User: My target is the large ribosomal subunit protein bL25 from Bacteroidales, and my design is a 63-residue minibinder.

Target: MKTFDLSASARQDLGKKASKELRKGDNIPAVIYGANFNQSIVVTDDAVRKLIYSPDIFVVNMSIDGKATTCILKDIQFHPVTDRILHIDFLQIEEAKPIVIDVPVKLTGHAEGVKAGGKLSLEMRKIRVKGLYKNIPEFLSIDVTNLGLGKTLQIGQLSFDNLELMNAKNNVVAAVKLTRAARGAAAKAGK

Starting binder: GDEELWMERMFRLMMTRALRERGYSEEEIEEILEGKNYPPEVERFFRRQLRRQRRRYRRFRRQ

Co-folded model of the target and the binder:
Amino acid sequence: MKTFDLSASARQDLGKKASKELRKGDNIPAVIYGANFNQSIVVTDDAVRKLIYSPDIFVVNMSIDGKATTCILKDIQFHPVTDRILHIDFLQIEEAKPIVIDVPVKLTGHAEGVKAGGKLSLEMRKIRVKGLYKNIPEFLSIDVTNLGLGKTLQIGQLSFDNLELMNAKNNVVAAVKLTRAARGAAAKAGK
Amino acid sequence: GDEELWMERMFRLMMTRALRERGYSEEEIEEILEGKNYPPEVERFFRRQLRRQRRRYRRFRRQ
Repeated sequence: MKTFDLSASARQDLGKKASKELRKGDNIPAVIYGANFNQSIVVTDDAVRKLIYSPDIFVVNMSIDGKATTCILKDIQFHPVTDRILHIDFLQIEEAKPIVIDVPVKLTGHAEGVKAGGKLSLEMRKIRVKGLYKNIPEFLSIDVTNLGLGKTLQIGQLSFDNLELMNAKNNVVAAVKLTRAARGAAAKAGK
Repeated sequence: GDEELWMERMFRLMMTRALRERGYSEEEIEEILEGKNYPPEVERFFRRQLRRQRRRYRRFRRQ
């Protein structure tokens, strides 16, 4: 997984009034939690902007008053009118505990269906996986070389070491769709 | 592209929160999100937020 470095400060004042005072200074109240852990923190809007507005999923290398921990972004609360970030939840990653996360898909290979004049279509840009964070790659590489004209590649056909795929087995990840030219050729060959 | 990937990331986060706030269990939430069978009250919330999320992303990219 890609990494993102983030500095945070421990929070002493809790509650709605303290949270509103933090937001006046472009600070965002946040929490980092795990199974037996809950810590209130503060991050700045500037520090988290590239984490929040990125299409990528990051492992966050959090430094809380100089003490390092590893987490992921779990939840964001936006103000319904101003669109300001009100609160952020981080989930602490533990080496022995599986996490559930959406991983981007990258198709590889030159599909047989494309060679036959079809068009390759990526139907799922991300796949939801469960596994230890060390086993989760930046992207899932899926070889479509044997994907034929008019055929689909579904979740149930995929396997990745040390990962459980959480999406329904019949969900389509990729397909080679018929074009108008390919339809004509297929009609001729169908005899 | 980057906008569509970001929108999908934000969509799952926001929908999970909306479903949890409405009393759905984590198991029910996973089933709903995977099957894309959104309850009507959540679907309306989603449609409003989709336009806002796209605007937020585009504003950020212009900076």

What is the site like?

Advisor: It spans target strands carrying L73 to F78 and R128, loops around Y53, P80 and R125, and helical residues including R49 and I52. All structures and binding changes here come from computational prediction, not laboratory measurement. Each mutant is compared with the reference, the best design so far. Initially that is your starting binder, which has no reliable placement on the target.

User: Is L13Y+G35A worth pursuing for binding?

Advisor: Yes, it is predicted to bind better and becomes the reference. Binder Y13, in helix 1, lies against target L73, K74, D75 and I76 and hydrogen-bonds to the L73 backbone. Binder A35 makes no lasting target contact, though alanine may steady helix 2. Neither edit can be credited alone.

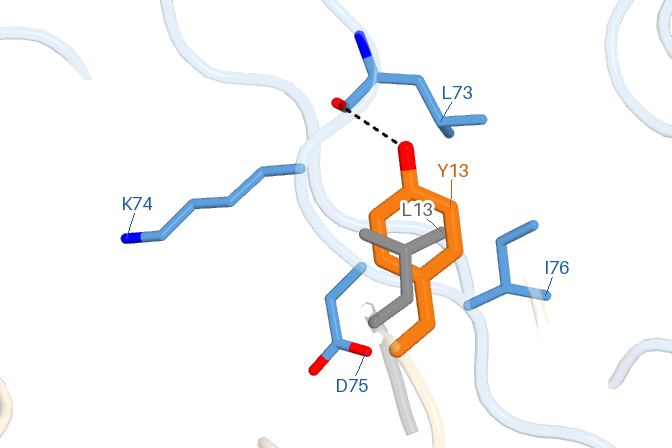
L13Y beside target L73 to I76, with the old side chain gray, the new one orange and target residues blue. Only one of the repeated predictions is pictured each time, with dashes for its possible hydrogen bonds; the text follows the consensus of the predictions, so the two can differ.

User: Does D2I make this a better binder?

Advisor: No, a far worse one in the prediction. Binder D2, early in helix 1, rests against target P55, while the mutant has no dependable placement. That contact hardly explains such a loss; perhaps aspartate also stabilizes the start of the helix.

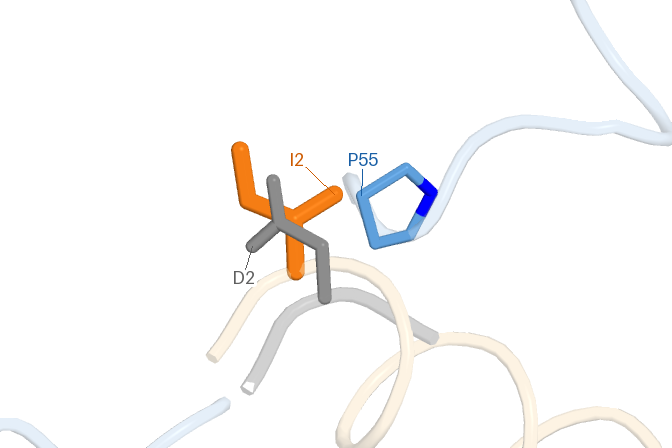
D2I beside target P55.

User: Is D2T+R9P a weaker or stronger partner?

Advisor: Much weaker, the modelling suggests. In the reference, binder D2 touches target P55, and binder R9 hydrogen-bonds to the backbone of target I52, S54 and D56. The mutant finds no clear fit. Proline cannot donate those bonds and may distort helix 1, though D2T could also contribute.

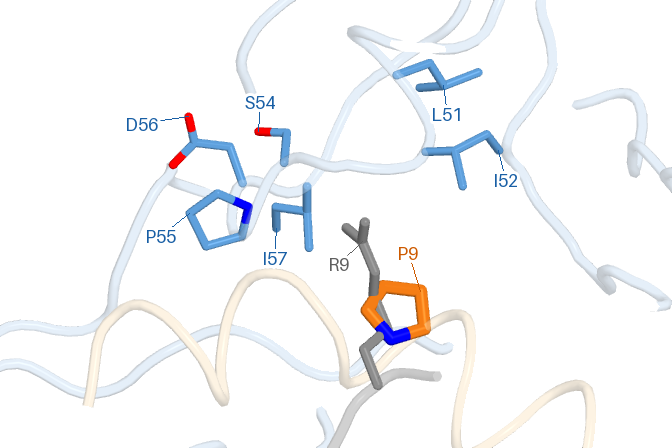
R9P near target I52, S54 and D56.

User: Is E4R+R17K worth pursuing?

Advisor: No, predicted binding is far worse. In helix 1, binder E4 lies against target R125, while binder R17 forms a salt bridge with target D75 and touches Q77. The mutant's placement is uncertain. Arginine might repel target R125, or lysine might fit poorly beside D75.

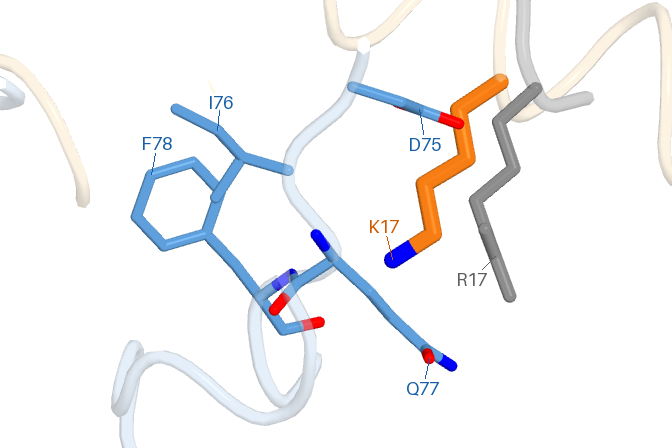
R17K near target D75 and Q77.

User: Does Y57M improve the binder?

Advisor: No, it is predicted to make it much worse. Binder Y57, in helix 3, sits against target Y53, and with methionine no convincing complex emerges. This lone edit suggests that a flexible chain cannot replace the flat aromatic side chain.

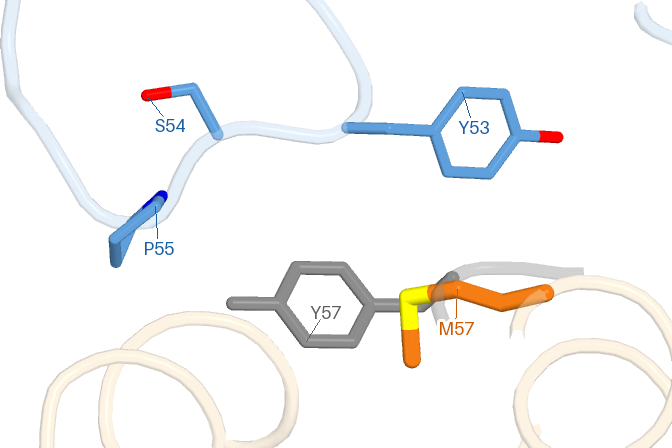
Y57M beside target Y53, S54 and P55.

User: Is L5K+E8N a weaker or stronger partner?

Advisor: Far weaker, by prediction. In helix 1, binder L5 nestles against target P104 and R125, and binder E8 pairs with that arginine's charge. The mutant has no settled position. Adding a positive charge and removing a negative one probably suits this basic patch poorly.

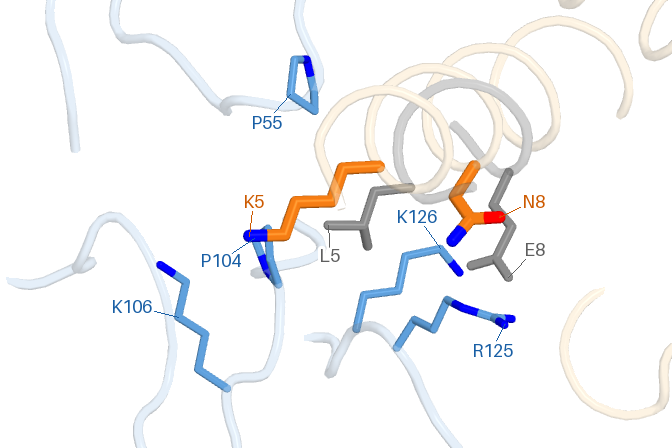
L5K+E8N near target P104, R125 and K126.

User: Is R17H worth pursuing?

Advisor: Yes, it is predicted to bind far better and becomes the reference. Arginine's salt bridge to target D75 gives way to a histidine that touches and hydrogen-bonds to both D75 and Q77. The compact polar ring seems to fit this strand better.

Elsewhere, binder Q49 gains a hydrogen bond to target D83, and binder Y57 now reaches target S54 and P55. The binder also gives up E8's packing against target R125, R12's salt bridge to target D102 and E30's packing against target R128.

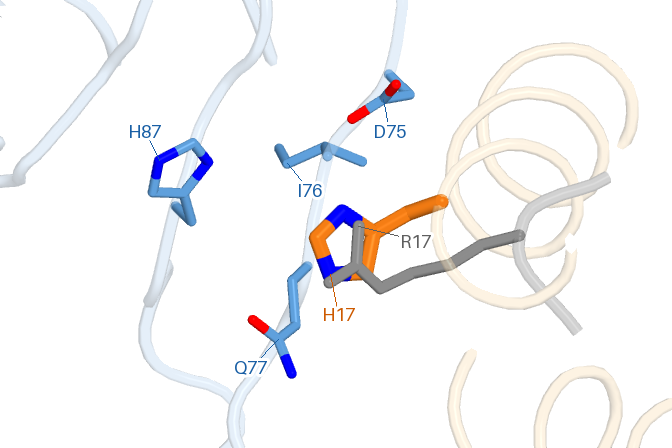
R17H among target D75, I76, Q77 and H87.

User: Does L5E+F60E make a better binder?

Advisor: No, a much worse one, as modelled. Binder L5 contacts target P104, R125 and K126, while binder F60, in helix 3, leans on target R49 and Y53. The mutant cannot be placed reliably. Despite the nearby positive charges, glutamate probably fails to replace hydrophobic packing at one or both positions.

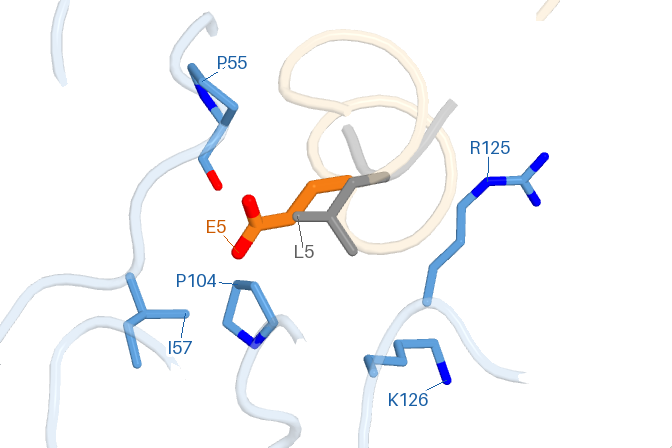
L5E near target P104, R125 and K126.

User: Is T16R+Q53E a weaker or stronger partner?

Advisor: Much weaker, the prediction indicates. Binder T16, in helix 1, touches target D75. Binder Q53, in helix 3, contacts target F78 and hydrogen-bonds to target Y53 and the D83 backbone. The mutant lacks a clear placement. Arginine may crowd the strand, or glutamate may repel target D83.

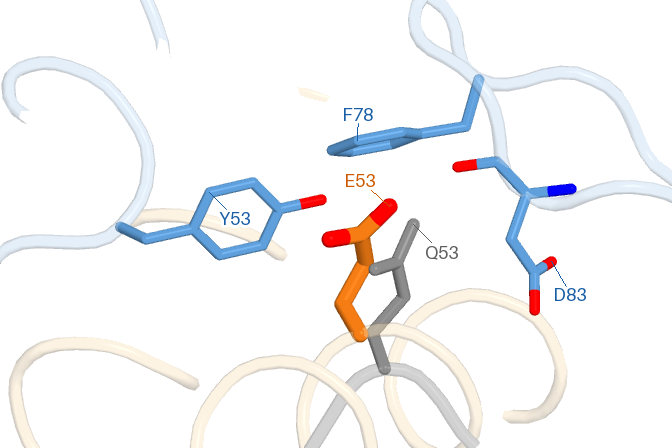
Q53E among target Y53, F78 and D83.

User: Is Q49N+F60R worth pursuing?

Advisor: No, it is expected to bind far worse. Binder Q49, in helix 3, hydrogen-bonds to target D83 and the H79 backbone, and binder F60 covers target R49 and Y53. No trustworthy complex emerges for the mutant. Asparagine may be too short, and arginine may repel target R49.

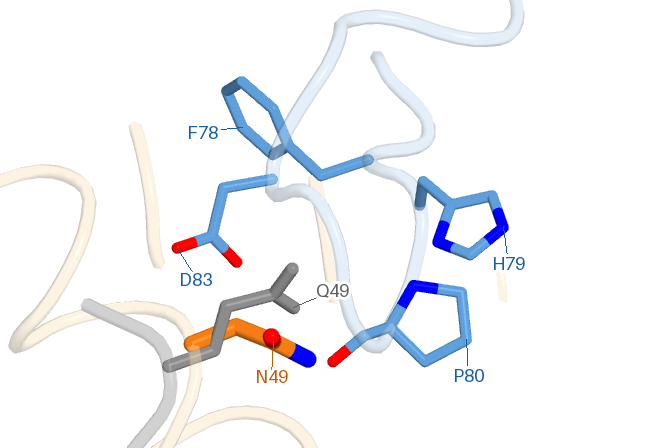
Q49N near target H79, P80 and D83.

User: Does L5M+Y57V improve the binder?

Advisor: No, computed binding is much worse. Binder L5 fits against target P104, R125 and K126, and binder Y57 spans target Y53 to P55. The mutant's position is unresolved. Both replacements are hydrophobic, so shape probably matters at one position or both.

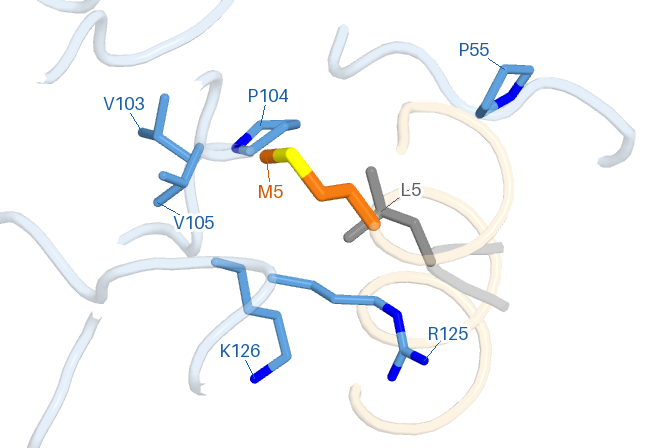
L5M near target P104, R125 and K126.

User: Is R52K+Y57N a weaker or stronger partner?

Advisor: Far weaker, as predicted by the modelling. Binder R52, in helix 3, hydrogen-bonds to the target P80 backbone and forms a salt bridge with D83. The mutant has no definite fit. Lysine keeps the charge but may miss one contact, while asparagine removes the ring lying over target Y53 to P55.

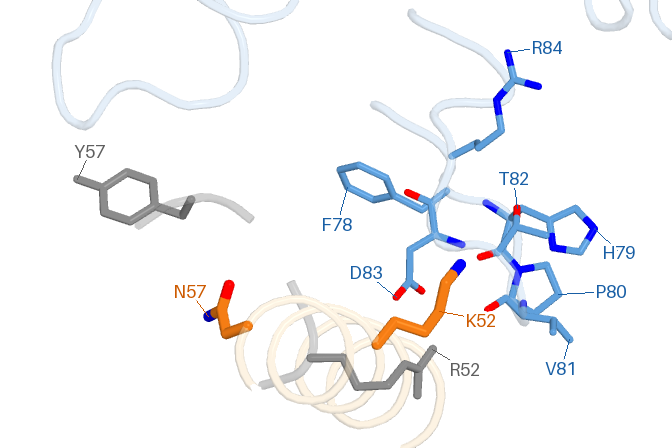
R52K+Y57N with target F78 to R84.

User: Is F45L+Y57M worth pursuing?

Advisor: No, modelled binding falls sharply. Binder F45, in helix 3, rests on target P80, and binder Y57 on the target Y53 loop. Without these rings, placement is unreliable. Y57M alone harms an earlier reference, so it may account for this loss too.

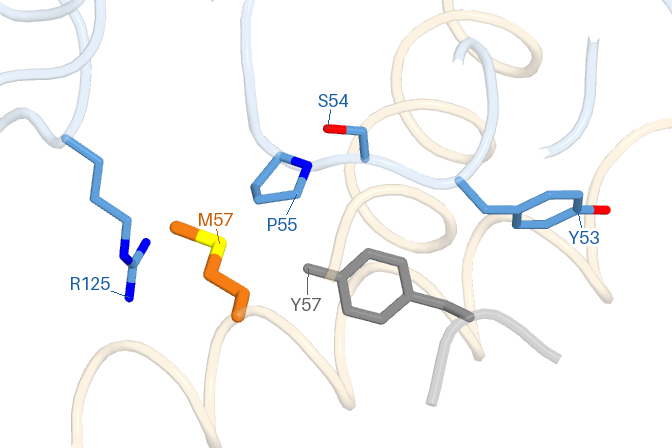
Y57M with target Y53, S54, P55 and R125.

User: Does Y13L+E34D make a better binder?

Advisor: Yes, it is predicted to, and it becomes the reference. The restored binder L13 keeps tyrosine's contacts with target L73 to I76 and adds a backbone-to-backbone hydrogen bond with I76. Binder D34, in helix 2, retains glutamate's salt bridge to target R128. Leucine may let the backbone settle closer, but either edit could supply the gain.

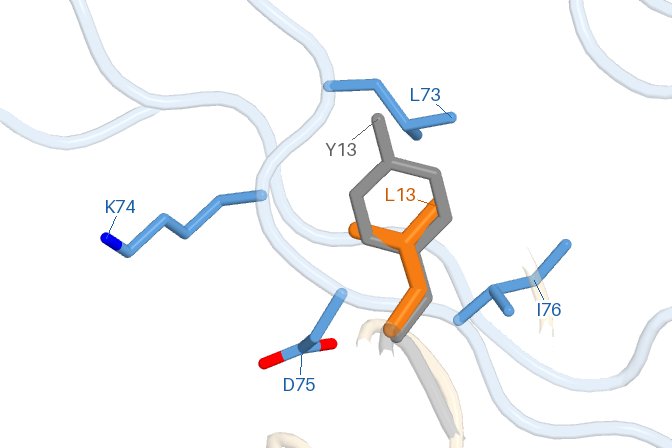
Y13L beside target L73 to I76.

User: Is L13I+Y57H a weaker or stronger partner?

Advisor: Much weaker in the prediction, so the reference stays. Binder L13 lies along target L73 to I76, and binder Y57 along target Y53 to P55, whereas the mutant has no credible placement. Isoleucine's branching near the backbone may disturb helix 1, or histidine may cover the loop poorly.

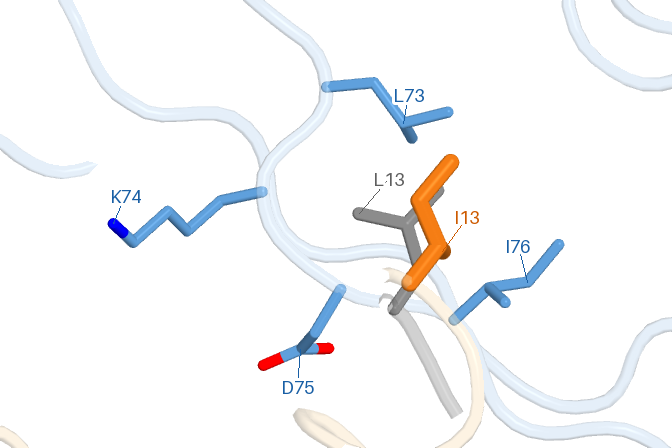
L13I beside target L73 to I76.

User: Which design is best overall?

Advisor: The one carrying R17H+E34D+G35A, with position 13 back at leucine. It is predicted to bind far better than the start, with a confidently modelled interface.

Final binder: GDEELWMERMFRLMMTHALRERGYSEEEIEEILDAKNYPPEVERFFRRQLRRQRRRYRRFRRQ

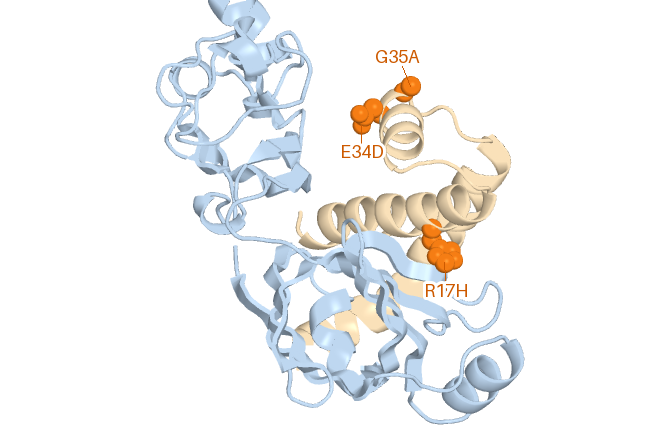
The whole final complex, with the target pale blue, the binder pale orange and side chains that differ from the start as orange spheres.

User: What does this target want from a binder?

Advisor: Single edits give the clearest evidence. The predictions favor a compact hydrogen-bonding histidine at binder position 17, facing target D75 and Q77, an aromatic tyrosine at 57 against the target Y53 loop, and aspartate over isoleucine at 2.

Less directly, they favor hydrophobic binder L5, L13, F45 and F60 for packing, and long polar binder R9, Q49, R52 and Q53 for hydrogen bonds to the target backbone. Charges are complementary in the final model: binder E8 meets target R125, binder E30 and D34 meet target R128, and binder R20 meets target D75 and D89.

The predictions argue against losing binder Y57 and, with less certainty because the edits come in pairs, against proline in helix 1 or charges at binder positions 5 and 60.